Let's begin with a phenylalanine. It sits on a strand of our target, a HAD family hydrolase from Synergistaceae, offering a partner both its backbone and its aromatic ring. Facing it is a 64-residue minibinder. Every structure and every effect on binding I describe is computed, not measured.

Here is the target: MIKLFAMDVDGTLTDGGIYMDGSGNELKRFDVQDGQGIALLLRSGVKVVFISGRYSAPTQQRGDNLKISRCINGTDDKLRDLRSLTAEWGITAAETAYAGDDTPDIECIKWSGVGFAVANAHPSVIACADYVTDRCGGRGAVRECADRIIRLNSGEDR

And here is the starting binder: GFVELEVTEQLDDDYYRIVLELPDGSKVPFPVPADDFVDGEAEEVLVATDADGDVYEFNARVRR

Modelled complex:
């Protein structure tokens, strides 16, 4: 039973684009259906966590708005921080799912009981994942992961 | 609810440009995938910071 879903942000929850106007403004675009998937997971009792190697105020605001369980915003070692958080909550690797798109995500994908790669992930990430989504990062990939976790937890998924 | 925006130009076959105006009057251009549009409209969640560090989240309906 999956008790925690952690995910990369840039390239997984977004398309990887960071839009700036040269005056210090930053914008990220998030998918509406991904937000619904996260809300469904939280209602079902699954903890949801963002893990980003780069600090971004839009990432923090998105996490706050969705009321996710933790936002790890600006880590230099994603696996270290994921393991620290799972230990804090008494959650095992087997009870953890992780979604990513690029090589810094590989260790988290391999460590987690369920590893997801988004459709447009780096080939080495796809190669190590248990599941590869049909949809791309920022375009419904995370919703697809959420729906699968719900099915796995209900015992209906194959 | 939603902030309503209109496409300002088509960048190529795959993207339109939209401009988001922040409460301080600044304007942030960004691309939106053409595939996000259904019946001439797209729904987007946009989260932006201004130069002072204030953070804004918009649920946007974009028309082309």
């Amino acid at each position: 039973m999956i008790k925690l879903f952690a995910m990369d942000v840039d390239g997984t929850l977004t398309d990887g684009g960071i839009y700036m106007d040269g005056s210090g403004n930053e914008l990220k675009r998030f998918d509406v259906q991904d937000g619904q998937g996260i809300a469904l997971l939280l209602r079902s009792g699954v903890k949801v966590v963002f893990i980003s190697g780069r600090y971004s105020a839009p990432t923090q605001q998105r996490g706050d708005n969705l009321k996710i369980s933790r936002c790890i915003n600006g880590t230099d070692d994603k696996l270290r921080d994921l393991r620290s958080l799972t230990a804090e909550w008494g959650i095992t690797a087997a009870e953890t799912a992780y979604a990513g798109d690029d090589t810094p995500d590989i260790e988290c994908i391999k460590w987690s009981g369920v590893g997801f790669a988004v459709a447009n992930a780096h080939p080495s990430v796809i190669a190590c994942a248990d599941y590869v989504t049909d949809r791309c990062g920022g375009r419904g990939a995370v919703r697809e992961c959420a729906d699968r976790i719900i099915r796995l937890n209900s015992g209906e998924d194959r | 609810g939603f902030v309503e925006l209109e496409v300002t130009e088509q960048l190529d076959d795959d993207y339109y440009r939209i401009v988001l105006e922040l409460p301080d009057g600044s304007k942030v251009p960004f691309p939106v995938p053409a595939d996000d549009f259904v019946d001439g409209e797209a729904e987007e969640v946009l989260v932006a910071t201004d130069a002072d560090g204030d953070v804004y989240e918009f649920n946007a309906r974009v028309r082309r």

That phenylalanine is target F30. The binder's fifth strand runs alongside it, with V45, V47 and T49 making backbone hydrogen bonds to target F30, K28 and E26, respectively. Nearby, acidic binder residues pair with target R29, R62 and R139.

Trial 1 makes the replacement T49->S, and the design ranks far better. Serine keeps the backbone bond to target E26 and the contact with P58, but leaves A57. Binder V55 now reaches that alanine, and binder A51 meets target G24, so losing a methyl group may let the neighbors settle closer. This becomes the running best.

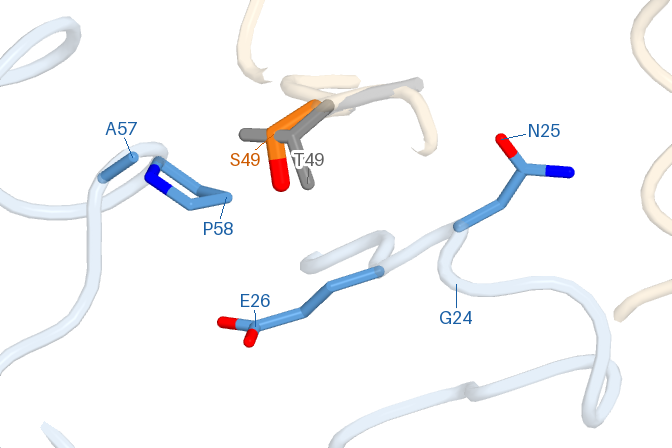
T49->S near target G24, N25, E26, A57 and P58, with the old side chain gray, the new one orange and target residues blue. Dashes in these pictures mark polar contacts in a single prediction; the discussion ignores those that don't recur across predictions.

Trial 2 combines L22->V, E44->A and V47->E, and ranks far worse. No reliable bound structure emerges. Alanine cannot keep the salt bridge to target R29, and glutamate may be uncomfortable against target F30, but we cannot separate these effects.

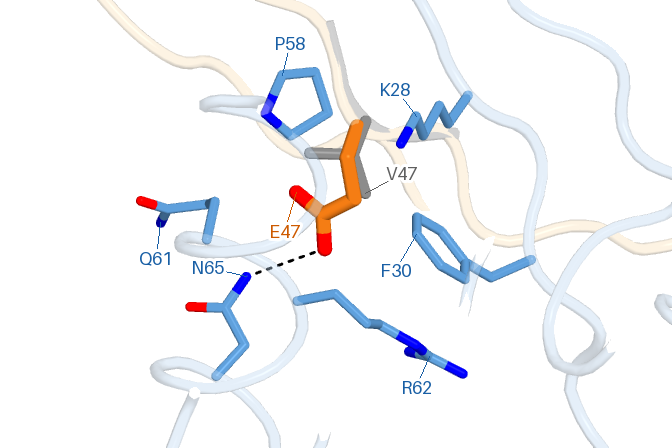
V47->E among target F30, P58, Q61 and R62.

In trial 3, A51->L is predicted to be harmful. This loop residue gains contact with target S23 but loses its backbone hydrogen bond to N25, apparently a poor exchange.

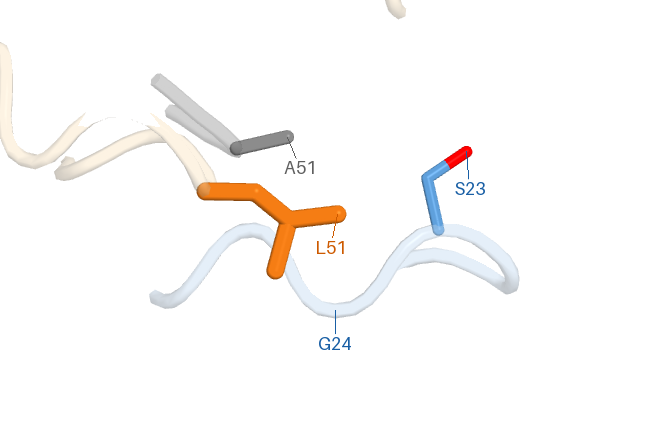
A51->L beside target S23 and G24.

For trial 4, S26->E, the predicted effect is negative. This fourth-strand residue still hydrogen bonds to target N25, but brings a negative charge near target D21, which probably repels it. Binder V28 also loses touch with target L27.

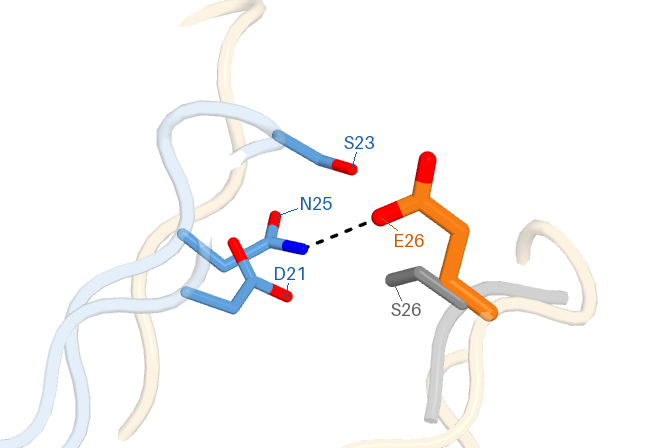
S26->E near target D21, S23 and N25.

Trial 5 brings V45->D, S49->Q and V55->I, and is predicted to bind worse. All three keep their contacts. The aspartate gains a salt bridge to target R62 while binder E57 loses its own, so the arginine merely changes partners, and a charge now lies against hydrophobic target F30 and V32.

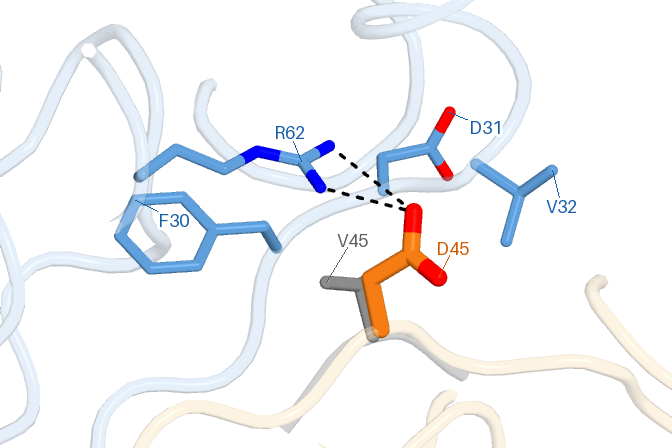
V45->D with target F30, D31, V32 and R62.

Trial 6, P33->L with V45->P, ranks far worse, and the binder cannot be placed with confidence. Proline lacks the amide hydrogen used in strand pairing, making it a plausible culprit opposite target F30, although the leucine may contribute.

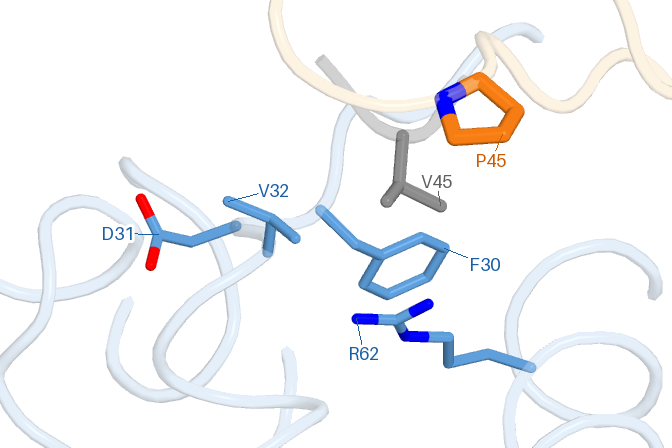
V45->P facing target F30, V32 and R62.

Trial 7 pairs L22->S with A51->L and is predicted to bind far worse. There is no trustworthy arrangement to inspect. Since A51->L alone does less damage, shortening binder L22, which had rested against target N25, probably adds to the cost.

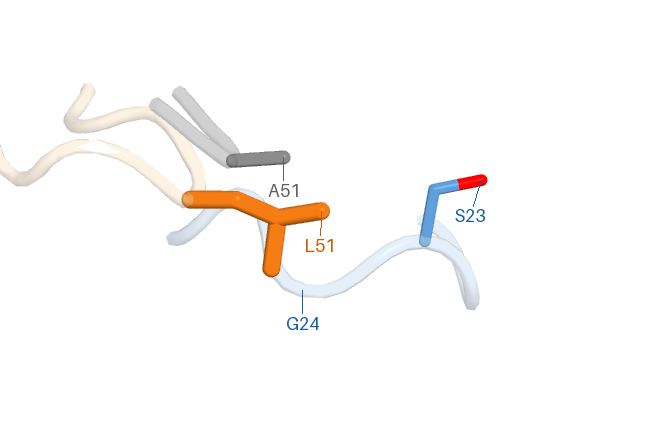
A51->L next to target S23 and G24.

In trial 8, P33->R and V47->H are predicted to destabilize the complex greatly. The new arginine sits near target R139, positive against positive. The histidine hydrogen bonds to target Q61 and reaches R62, perhaps crowding it, because that arginine loses its contact with binder V45 and its salt bridge to binder E57.

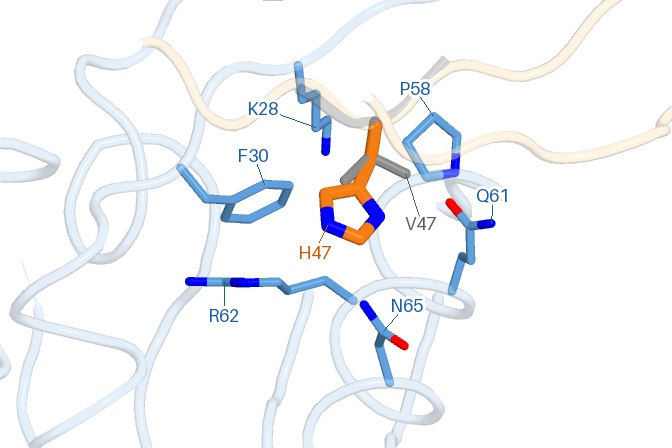
V47->H among target F30, P58, Q61, R62 and N65.

Trial 9 tries L22->I, V28->Y and L46->F, and ranks far worse. Binder position 28 trades hydrophobic contact with target L27 for hydrogen bonds to D21 and N25, while binder positions 22 and 26 lose their hold on that asparagine. The new phenylalanine stays against target R29. Possibly the tyrosine displaces more than it supplies.

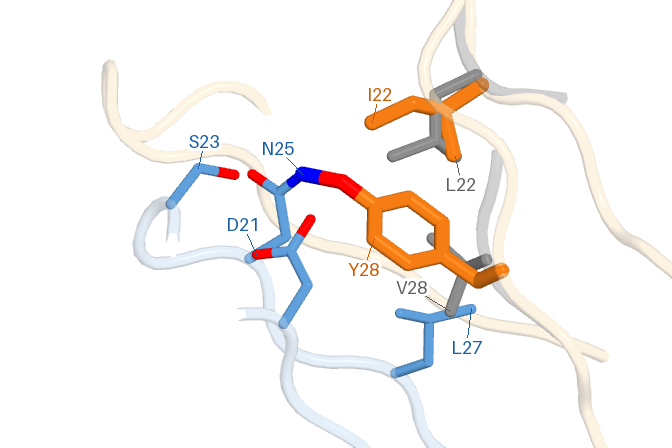
V28->Y and L22->I near target D21, N25 and L27.

With K27->E, S49->A and A51->M, trial 10 ranks worse. The replaced residues keep the same partners, and binder E44 stops packing against target R29. The contacts offer little explanation beyond that.

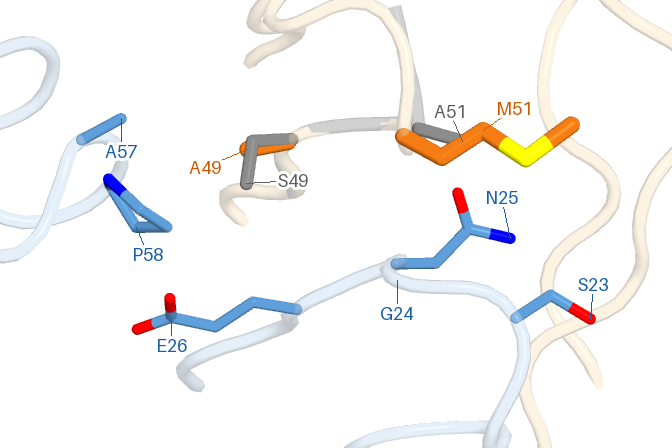
S49->A and A51->M with target G24, N25, E26 and P58.

Trial 11, P31->I, is predicted to be helpful. This fourth-strand position keeps its contact with target Y19 and gains a backbone hydrogen bond to R29, plausibly because removing proline frees the backbone. Binder V28 also reaches target Y19, and binder V47 reaches target R62. The running best now carries I31 and S49.

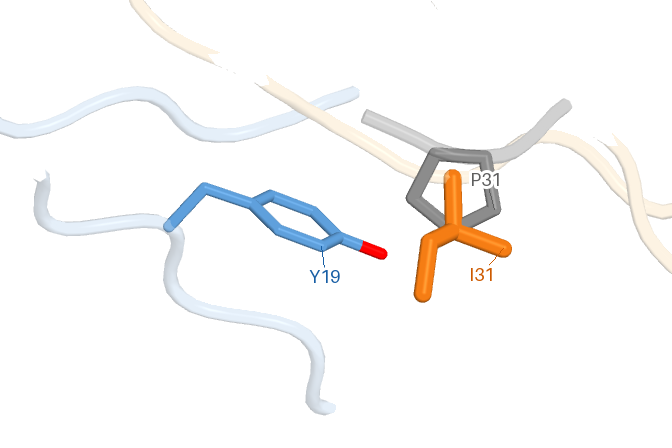
P31->I against target Y19.

In trial 12, V45->M is predicted to bind worse. Methionine holds on to target F30 but lets go of V32 and R62. Binder E57 swaps its salt bridge to target R62 for hydrogen bonds to Q61 and N65. Compact, branched valine seems the better fit.

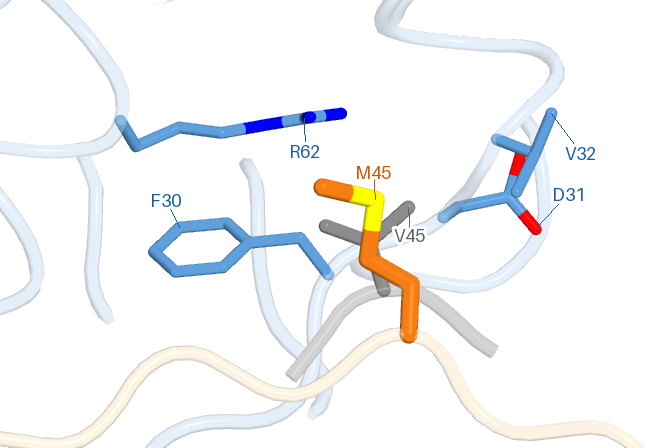
V45->M beside target F30, V32 and R62.

Trial 13 is A51->K, and the predicted effect is strongly negative. Alanine had nestled against target G24 and N25. With lysine there is no dependable model of the complex, so the cause stays open.

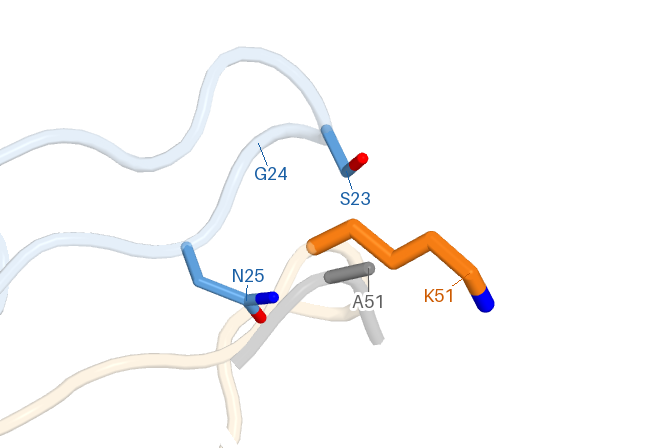
A51->K near target S23, G24 and N25.

Trial 14, S49->E, is predicted to destabilize the complex. The backbone bond to target E26 survives, but the two glutamates now lie close together. Their repulsion likely outweighs the added contact with target A57.

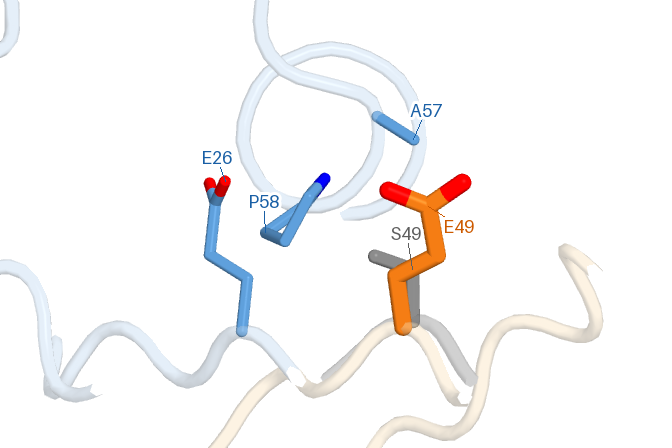
S49->E with target E26, A57 and P58.

Trial 15 combines I31->D, S49->Q and A51->K, and is predicted to be harmless, ranking about level with the running best, which stays. Their existing contacts persist, and glutamine adds target A57. Notice that the lysine, so costly alone, is tolerated in this company. The contacts don't tell us why.

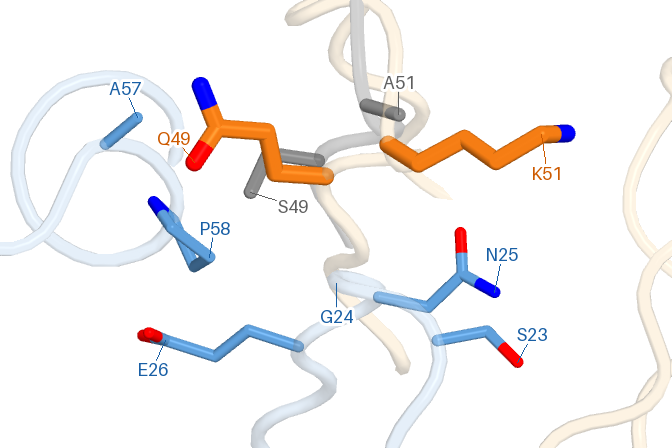
S49->Q and A51->K near target G24, N25, E26, A57 and P58.

In trial 16, V28->I and P29->A are predicted to stabilize the complex. Isoleucine keeps target Y19, N25 and L27 and extends to E26, while binder position 29 only grazes target Y19, before and after. Fuller packing or a freer backbone could be responsible. Both replacements join the running best.

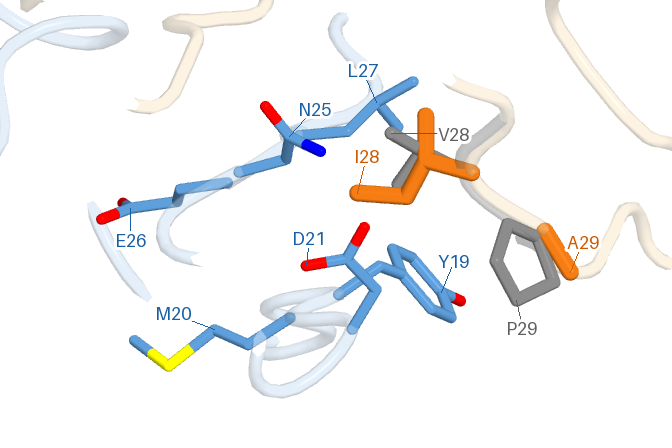
V28->I and P29->A among target Y19, N25, E26 and L27.

Trial 17 makes A42->V, E44->M and V47->T, and ranks better. On this fifth strand, the new valine just brushes target R29, and methionine lies against it without the old salt bridge. Threonine, shaped much like valine, keeps the backbone bond to target K28 and contacts with F30, P58 and Q61, though not R62. Binder D36 and L46 gain packing against target R139 and L27, respectively, while binder L20 leaves that leucine and binder I31 loses its bond to target R29. No single replacement can claim the credit, and all three carry forward.

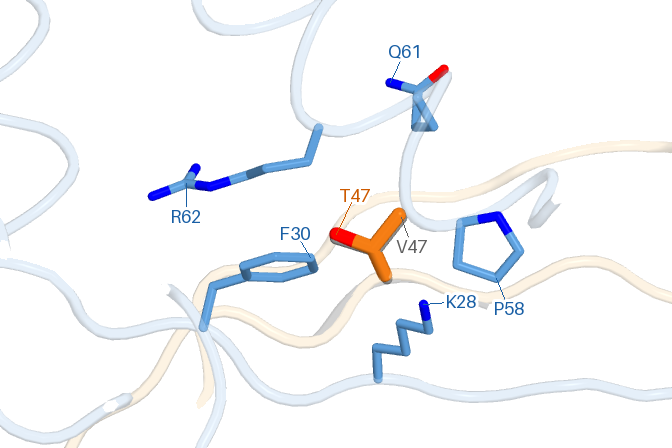
V47->T with target K28, F30, P58, Q61 and R62.

Trial 18, M44->F with S49->T, is predicted to bind far worse. Phenylalanine still meets target R29, threonine regains target A57, and binder I28 loses target M20. This echoes the preference for serine in trial 1, though the phenylalanine may share the blame.

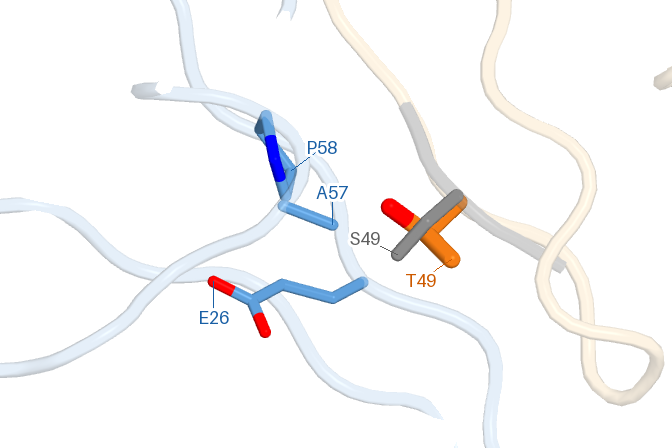
S49->T beside target E26, A57 and P58.

So the best design overall comes from trial 17. It carries V28->I, P29->A, P31->I, A42->V, E44->M, V47->T and T49->S, ranks far better than the start, and has a confidently predicted interface.

Here is its sequence: GFVELEVTEQLDDDYYRIVLELPDGSKIAFIVPADDFVDGEVEMVLTASDADGDVYEFNARVRR

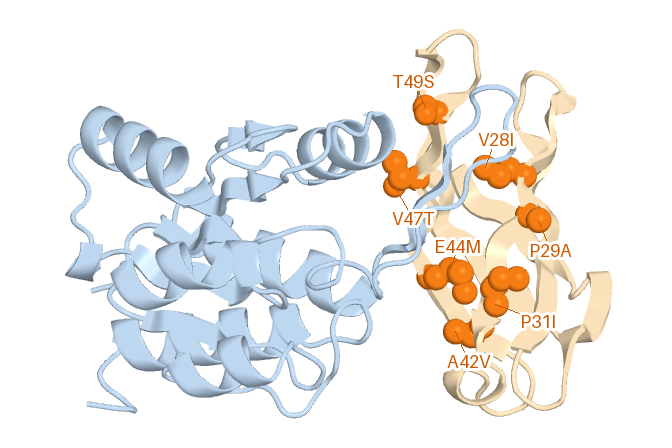
The final complex, with the target pale blue, the binder pale orange and side chains that differ from the start as orange spheres.

What, then, does this target want? The predictions favor a strand that pairs with target F30, K28 and E26 through compact residues: valine at binder position 45, threonine or valine at 47, and serine at 49. Alanine is the safest choice at 51 in the following loop. On the neighboring strand, they favor hydrophobic binder residues, I28, F30 and I31, covering the patch around target Y19 and L27, with binder L22 and S26 holding target N25.

Acids suit the places facing arginines, with binder D36 meeting target R29 and R139, and binder E57 meeting target R62, although the salt bridge from binder position 44 appears dispensable. The predictions discourage like charges near target D21, E26 or R139, and proline or bulky side chains at binder positions 45 and 47. Several of those warnings come from combined replacements, so judge each side chain together with its neighbors.